The target is human nucleoredoxin-like protein 2 (NXNL2).

Target sequence: MVDILGERHLVTCKGATVEAEAALQNKVVALYFAAARCAPSRDFTPLLCDFYTALVAEARRPAPFEVVFVSADGSSQEMLDFMRELHGAWLALPFHDPYRHELRKRYNVTAIPKLVIVKQNGEVITNKGRKQIRERGLACFQDWVEAADIFQNFSV

Starting nanobody, numbered sequentially along the chain: QLQLVESGGGLVQPGGSLRLSCEASGFTFSDYAMGWYRQAPGKQRELVAFITMGGSTNYADSVKGRFTISRDNAKNTVYLQMNSLRPEDTAIYYCAAGEYTIEWDSGSYEVTYDYWGKGTPVTVSS

Folding the sequences together gives this model.
């Protein structure tokens, strides 16, 4: 993840800080653009949480997958409350990190929610992540991990 | 694969009522936004109403106060209750399923429909 998140820090819903390179190394990364006051974001987030939980949190062999939430919220408190209420145990860019806006521009995000699946170098695997999860469930991850050239055993 | 089958259309007099149903089969119905569209002869297809996964509704101005969209996730069915029908409501009514988003700049809903029914005709005539 050196190309897009390299030396940055990410946060958990409990406020713990992690180094992006260490947390995202050798994983398929989903950039999740969303906001607490956005009804479509609130409708989709539980589905993404179920997907993430099955692949990572409750899997016998966790898949090489991580979600980075890129908040479009208006305040740090709205962002944190959203994460605590509906999100899975994934990561986010800090609310005050202006890179949130750079990522939106880089991936041309004009509407939310948006789920962009990227390689380690930031190249897009698909910008239709929501549709693929909704229609194919866990099976779509096999296509993503193959496109990312990641060779790791996991339970899917 | 998601399939949508409309029913409930027919001939009705002005001022009358009809209830359209659209039964979905295949994928998880509760994961989709649902909409009703209509197309009158010689006219473009237009949105009538949509209902979100969470139950929020939106209506075309021409039908507000007369039509009600609802969904029953247990029956995988979306409904359109049409009251106070007028001759200009004559059209083929289509059910659709898809995704919705909020456009960043405008705050407006955007809906992309992945699946369409074959339609049910409604005629409002004396």
């Amino acid at each position: 993840m050196v190309d897009i998140l390299g030396e940055r820090h990410l946060v958990t819903c409990k406020g713990a800080t992690v180094e992006a390179e260490a947390a995202l190394q050798n994983k398929v990364v989903a950039l999740y653009f969303a906001a607490a006051r956005c009804a479509p974001s609130r409708d989709f987030t539980p589905l993404l949480c179920d997907f993430y939980t099955a692949l990572v949190a409750e899997a016998r062999r966790p898949a090489p997958f991580e979600v980075v939430f890129v908040s479009a919220d208006g305040s740090s408190q709205e962002m944190l409350d959203f994460m605590r209420e509906l999100h899975g145990a994934w990561l986010a860019l800090p609310f005050h990190d202006p890179y949130r806006h750079e990522l939106r521009k880089r991936y041309n995000v004009t509407a939310i929610p948006k789920l962009v699946i990227v390689k380690q170098n930031g190249e897009v695997i698909t910008n239709k992540g929501r549709k693929q999860i909704r229609e194919r469930g866990l099976a779509c991850f096999q296509d993503w991990v193959e496109a990312a050239d990641i060779f790791q055993n996991f339970s899917v | 694969q998601l399939q949508l089958v409309e029913s409930g259309g027919g001939l009705v007099q002005p001022g009358g009522s009809l209830r359209l149903s659209c039964e979905a089969s295949g994928f998880t119905f509760s994961d989709y936004a649902m909409g009703w569209y209509r197309q009158a002869p010689g006219k473009q297809r237009e949105l009538v109403a949509f209902i979100t996964m969470g139950g929020s509704t939106n209506y075309a101005d021409s039908v507000k106060g007369r039509f009600t969209i609802s969904r029953d996730n247990a029956k995988n069915t979306v409904y359109l209750q049409m009251n106070s029908l007028r001759p200009e409501d004559t059209a083929i009514y289509y059910c659709a399923a898809g995704e919705y988003t909020i456009e960043w700049d405008s705050g407006s809903y955007e809906v992309t429909y992945d699946y369409w029914g074959k339609g049910t005709p409604v005629t409002v005539s004396s």

All structures and binding effects described here come from computation, not from experiments.

## Design 1: Positions 53 and 110

What happens when the binder's Met53 changes to Ser and Glu110 to Val? The pair is predicted to strengthen binding slightly, and becomes the current lead. In CDR2, Met53 rests against the target's Asp43, which the shorter serine only grazes. In CDR3, Val110 gives up glutamate's faint contact with target Ala111. These lighter contacts do not explain the gain.

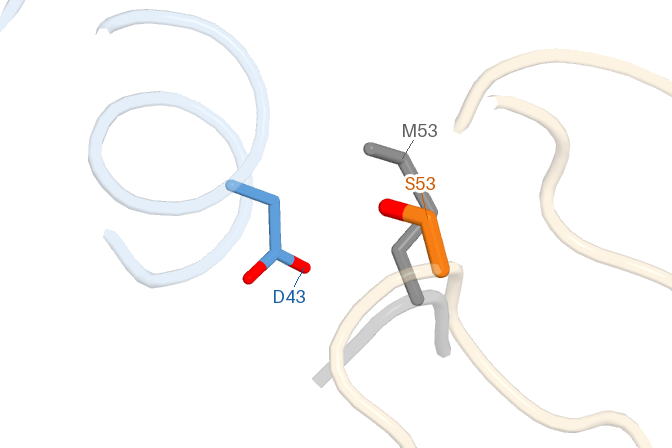
Met53 to Ser beside target Asp43, with the old side chain in gray, the new one in orange and the target in blue. The close-ups each come from a single predicted structure, whose polar contacts are dashed; only those that persist from model to model count as bonds in the text.

## Design 2: Threonine in CDR2

Does it help to change Ser53 to Thr and Val110 back to Glu? Predicted binding hardly moves, so the current lead stays. Thr53 turns serine's marginal contact with target Asp43 into a hydrogen bond, and Glu110 brushes target Ala111 again. A hydrogen bond may bring little when both partners could bond to water instead.

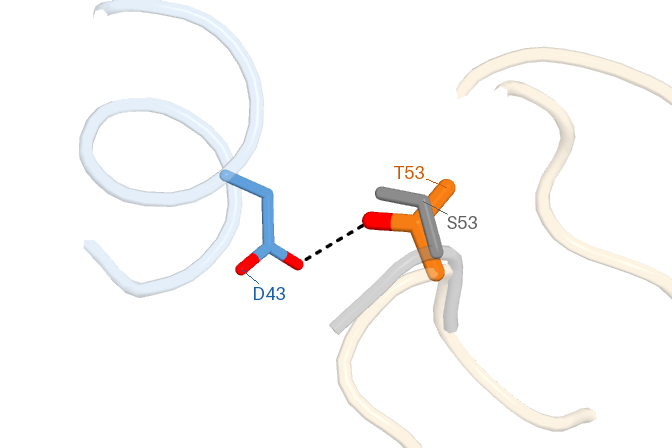
Ser53 to Thr beside target Asp43.

## Design 3: Positions 110 and 112

What about Val110 to Glu together with Thr112 to Tyr? This is predicted to impair binding severely, and both substitutions are dropped. Neither CDR3 position holds the target beforehand, and afterward the binder cannot be placed reliably. Since Glu110 is tolerated in other designs, the bulky Tyr112 is the likelier cause, perhaps by disturbing the loop's shape.

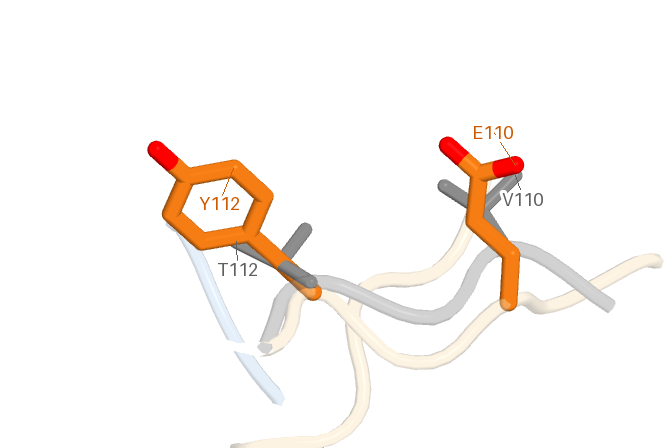
Val110 to Glu and Thr112 to Tyr, with the old binder overlaid on the new pose.

## Design 4: A ring at 110

How does Val110 to Tyr fare alone? It is predicted to improve binding and is carried forward. Neither side chain makes lasting contact with the target, so the effect appears indirect. In CDR1, the binder's Asp31 leaves target Leu47 for Phe44 and gains salt bridges to Arg130 and Arg134. These may outweigh the hydrogen bond that binder Tyr100 loses to target Asp43.

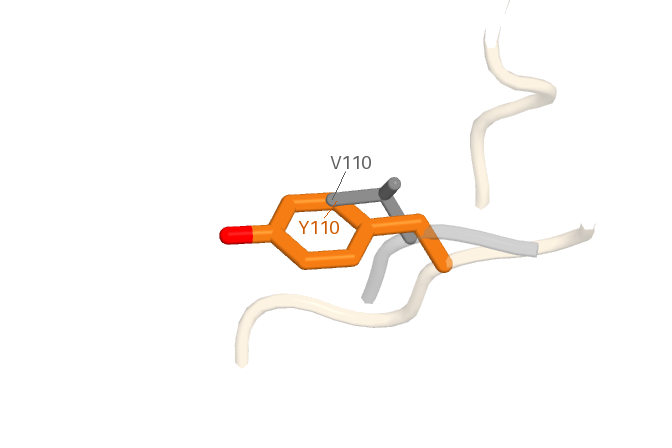
Val110 to Tyr, with no target residue near enough to show.

## Design 5: Positions 56 and 110

What follows from changing Ser56 to Arg and Tyr110 to Glu? Together they are predicted to boost binding, giving a new current lead. Where Ser56 makes no stable contact, the long, positive arginine reaches from CDR2 to lie against target Ala39 and form a salt bridge with Asp43. Position 110 remains off the target, and binder Asp114 loses its salt bridge to target Lys131. Arg56 is a plausible contributor, though the pair does not isolate it.

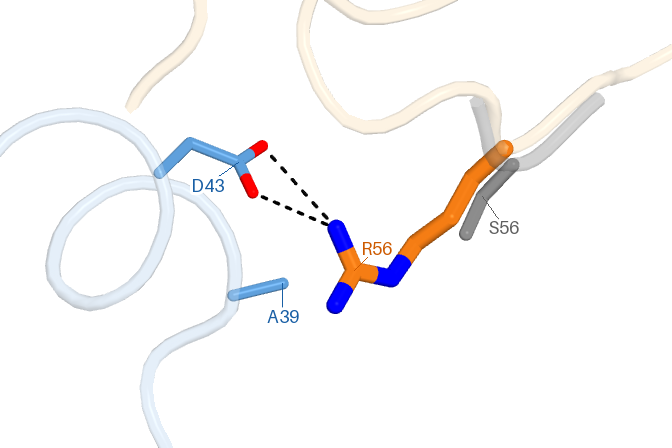
Ser56 to Arg with target Ala39 and Asp43.

## Design 6: Moving the arginine

Can the charge move along CDR2, with Ser53 to Arg and Arg56 to Ser? The swap is predicted to weaken binding greatly and is rejected. Arg53 hydrogen-bonds to the backbone of target Asp43, but replaces neither Arg56's salt bridge nor its contact with target Ala39. Binder Asp31 also loses target Phe44 and both salt bridges, suggesting that the disruption spreads to CDR1.

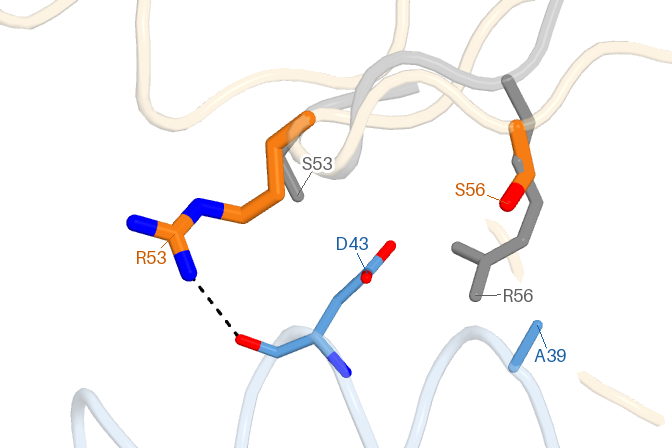
Ser53 to Arg and Arg56 to Ser with target Ala39 and Asp43.

## Design 7: A larger ring at 109

What if Arg56 to Ser comes with Tyr109 to Trp? The prediction is that this probably diminishes binding, so the current lead stands. Tyr109 has no persistent contact in the current lead, whereas the broader tryptophan covers target Ala39 and Pro40. That packing may not repay the loss of Arg56's contacts with target Ala39 and Asp43.

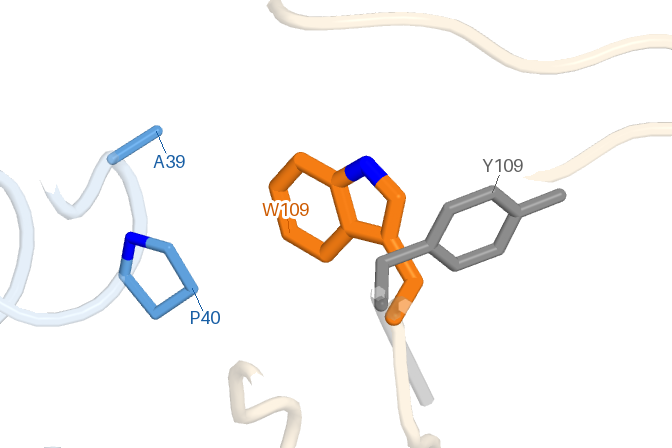
Tyr109 to Trp with target Ala39 and Pro40.

## Design 8: Isoleucine at 103

How about pairing Arg56 to Ser with Glu103 to Ile? Binding is predicted to stay about level, and neither is kept. Both side chains at 103 merely skim target Thr110 and Ala111. Arg56's contacts disappear, as does the salt bridge from binder Asp105 to target Arg104. New links from binder Ser53 to target Asp43 and from binder Asp114 to target Lys131 may compensate.

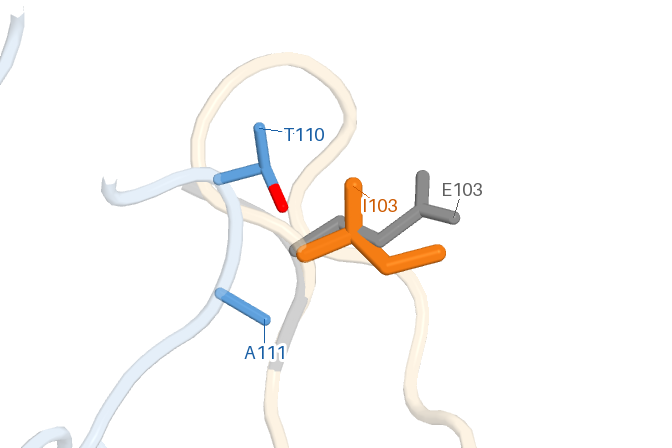
Glu103 to Ile with target Thr110 and Ala111.

## Design 9: An acid at 28

What do Thr28 to Asp and Arg56 to Ser do together? They are predicted to diminish binding sharply and are discarded. Unlike threonine, Asp28 in CDR1 just reaches target Arg134, while Ser56 again gives up target Ala39 and Asp43. The previous design tolerates Ser56, so suspicion falls on Asp28, although the contacts do not account for so large a drop.

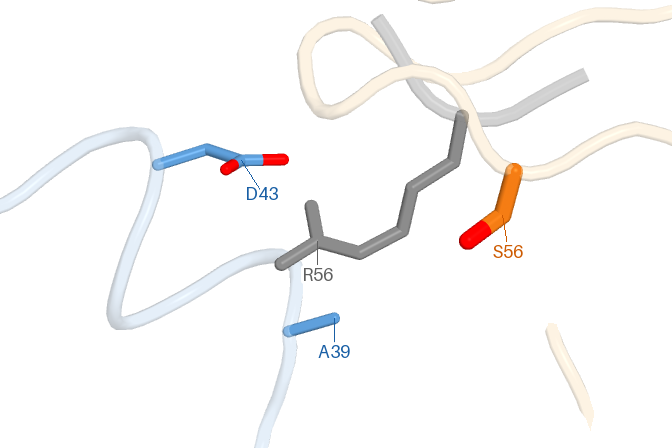
Arg56 to Ser with target Ala39 and Asp43.

## Design 10: Proline in CDR3

And if Arg56 to Ser accompanies Asp105 to Pro? Predicted binding is essentially unchanged, leaving the current lead in place. The salt bridges from these positions to target Asp43 and Arg104 vanish, while binder Tyr32 gains contact with target Glu135 and binder Asp114 pairs with target Lys131. Proline might also stiffen the loop usefully. Neither lost bridge seems indispensable.

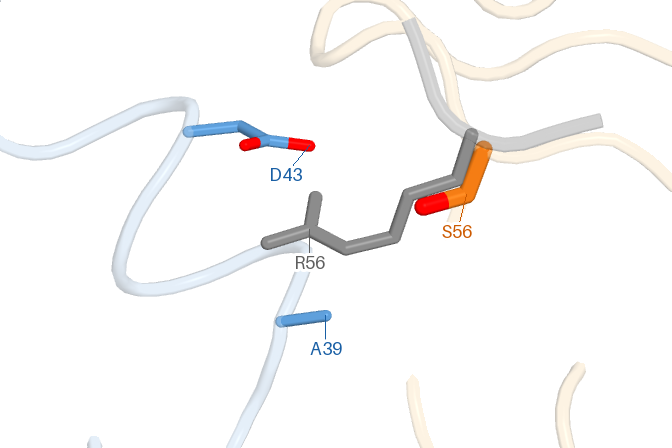
The Arg56 to Ser site beside target Ala39 and Asp43.

## Design 11: Positions 53 and 102

What comes of Ser53 to Tyr plus Ile102 to Met? This combination is predicted to strengthen binding and becomes the current lead. Where serine only grazes target Asp43, Tyr53 reaches the hydrophobic Leu47. Met102 keeps the contact with target Cys38 and the backbone hydrogen bond to Ile112, but its flexible side chain packs against Ile112 instead of Pro40. Binder Tyr109 also gains hydrogen bonds to the target backbone at Arg37 and Ala39. A closer fit is plausible, but neither substitution can be credited alone.

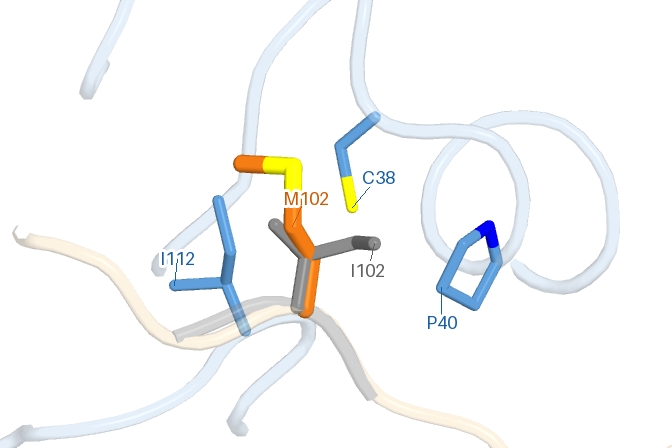
Ile102 to Met with target Cys38, Pro40 and Ile112.

## Design 12: Three CDR3 substitutions

Do Tyr100 to Trp, Glu103 to Val and Tyr113 to Phe make a difference? They are predicted to leave binding much as it is, and are not adopted. Trp100 retains tyrosine's contacts with target Pro40 and Arg130 and adds Ala39. Val103 stays at the fringe, and position 113 stays off the target. The extra packing may be offset by losses elsewhere, including on target Leu47.

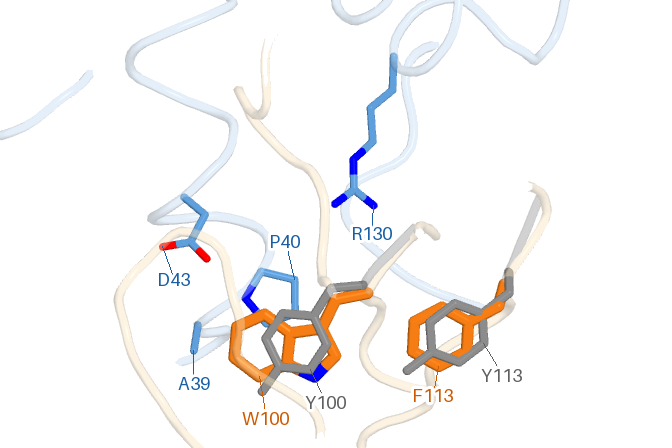
Tyr100 to Trp and Tyr113 to Phe with target Ala39, Pro40, Asp43 and Arg130.

## Design 13: CDR1 and CDR3 together

What if Thr28 to Asn and Ser30 to Arg join Glu103 to Val and Tyr113 to Phe? The set is predicted to improve binding slightly, and all four enter the current lead. Arg30 preserves serine's contact with target Leu47 and adds a salt bridge to Asp50 on the same helix. Asn28 loses a faint touch on target Arg134, and binder Tyr53 shifts from target Leu47 to Asp43. With contacts at 103 and 113 unchanged, the new charge pair is a reasonable but unproven explanation.

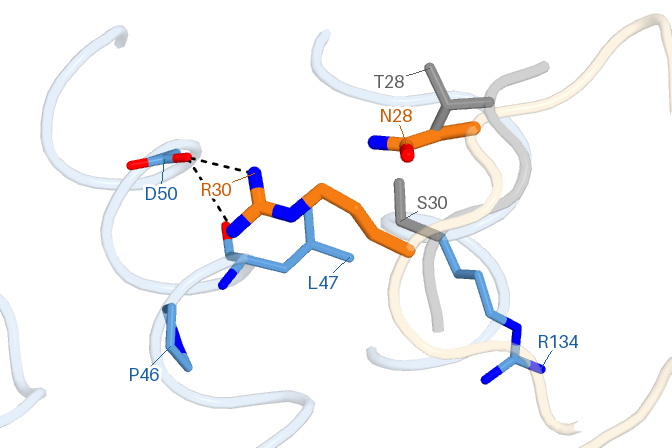
Ser30 to Arg and Thr28 to Asn with target Pro46, Leu47, Asp50 and Arg134.

## Design 14: A hydroxyl at 27

How much does Phe27 to Tyr matter? It is predicted to weaken binding, so phenylalanine stays. Neither ring consistently touches the target here, but binder Tyr53 and Gly54 both lose their hold on target Asp43, despite new contacts elsewhere. The hydroxyl may alter how CDR1 folds and thus how the binder sits.

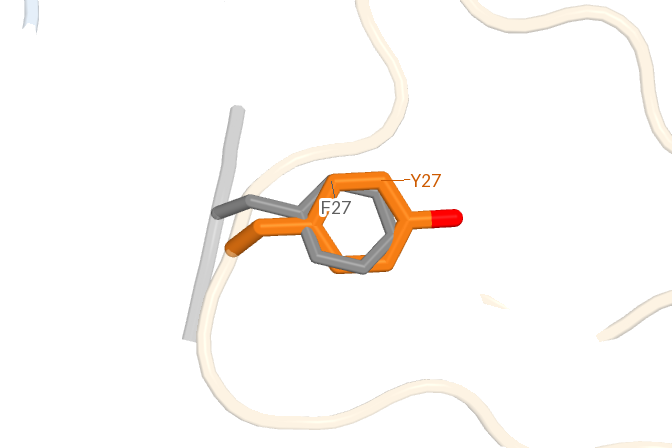
Phe27 to Tyr, with no target residue near enough to show.

## Design 15: Threonine at 28

What does reverting Asn28 to Thr do? No real change in binding is predicted, and Asn28 remains. Neither residue engages the target. A few contacts appear elsewhere, including binder Phe27 against target Glu135, without evident benefit. Asparagine therefore seems to contribute little to the gain in design 13.

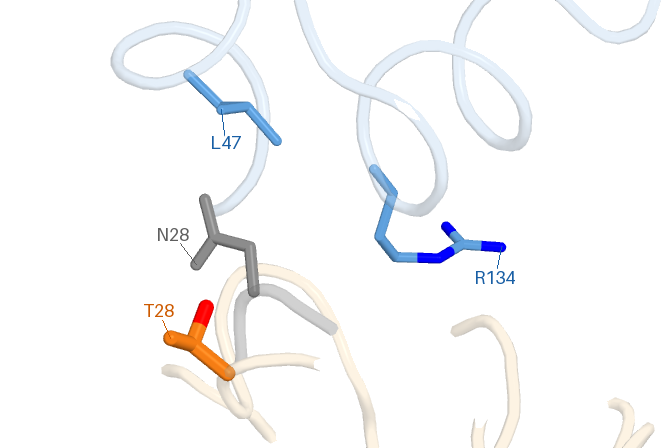
Asn28 to Thr with target Leu47 and Arg134.

## Design 16: Lysine at 28

Would Asn28 to Lys behave differently? It too is predicted to be roughly neutral for binding, and the current lead holds. Like asparagine, lysine finds no stable partner. Salt bridges rearrange elsewhere: binder Arg56 and Asp114 pair with target Asp43 and Lys131, respectively, while binder Glu99 loses its bridge to target Arg130.

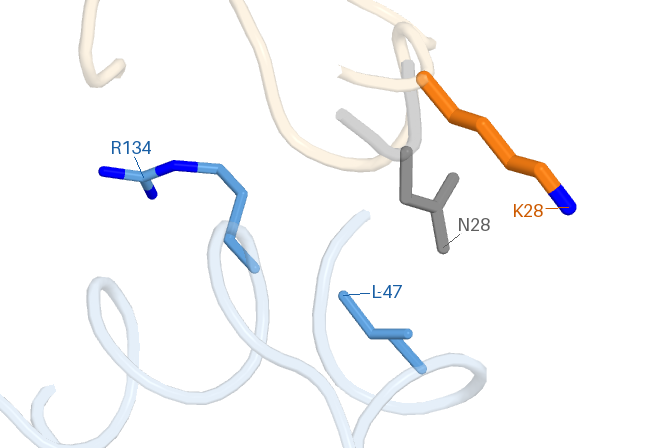
Asn28 to Lys with target Leu47 and Arg134.

## Design 17: Positions 28, 31 and 102

What is the effect of Asn28 to Asp, Asp31 to Glu and Met102 to Val? The trio is predicted to impair binding drastically and is set aside. No dependable model of the complex emerges, so the new contacts are unknown. The longer Glu31 could upset aspartate's fit against target Phe44, Arg130 and Arg134, and the shorter Val102 could lose packing on target Cys38 and Ile112. Asp28 is already suspect from design 9, but these causes cannot be separated.

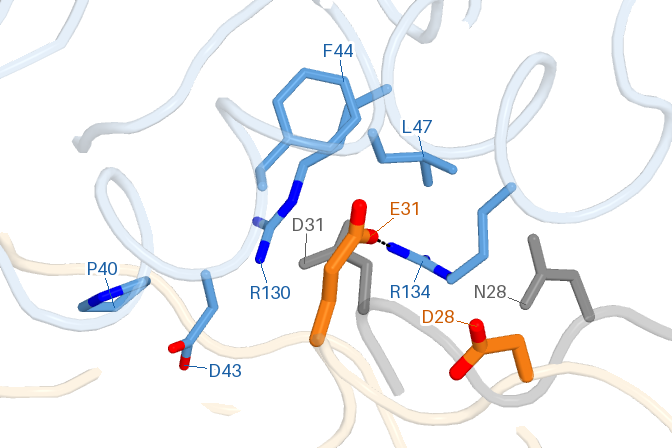
Asp31 to Glu and Asn28 to Asp with target Pro40, Asp43, Phe44, Leu47, Arg130 and Arg134.

## What NXNL2 wants from a binder

Design 13 is the best overall, predicted to bind far more strongly than the starting nanobody through a confidently modelled interface. It carries Thr28 to Asn, Ser30 to Arg, Met53 to Tyr, Ser56 to Arg, Ile102 to Met, Glu103 to Val and Tyr113 to Phe.

Final sequence: QLQLVESGGGLVQPGGSLRLSCEASGFNFRDYAMGWYRQAPGKQRELVAFITYGGRTNYADSVKGRFTISRDNAKNTVYLQMNSLRPEDTAIYYCAAGEYTMVWDSGSYEVTFDYWGKGTPVTVSS

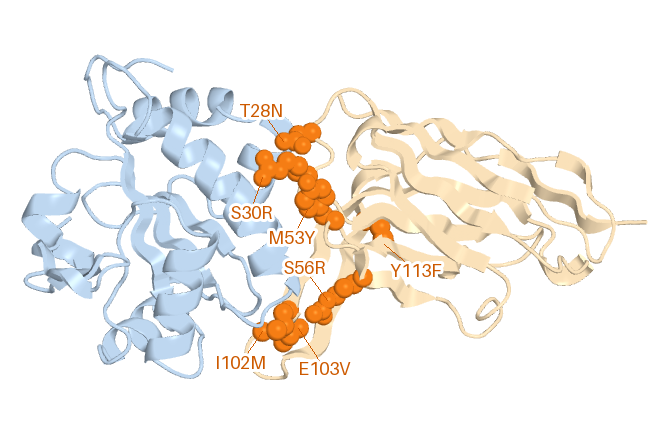
The final complex, with the target in pale blue, the binder in pale orange and the substituted side chains as orange spheres.

The predictions favor a CDR3 that combines hydrophobic packing with backbone hydrogen bonds. Met102 lies against target Cys38 and Ile112, and binder Trp104 against target Phe33, Ala72, Arg104, Val109 and Ile112, while their backbones pair with target Ile112 and Thr110, respectively. The binder's aromatic Tyr100 and Tyr109 cover target Pro40.

Around this core, they favor complementary charges: acidic Asp31 and Glu99 on the binder for target Arg130 and Arg134, and a basic Arg30 for target Asp50. In CDR2, the favored combination puts Tyr53 and the Gly54 backbone against target Asp43, and binder Arg56 against target Ala39, though that arginine can be replaced in some combinations. Gly54, Glu99 and Trp104 are never varied, so their importance is inferred from contacts alone.

Binder positions 103, 110 and 113 tolerate some variety, as does 28 apart from aspartate. The predictions favor keeping Phe27 over tyrosine, and avoiding Asp28, Arg53, Tyr112 and the pairing of Glu31 with Val102, bearing in mind that these last warnings all come from designs with several substitutions.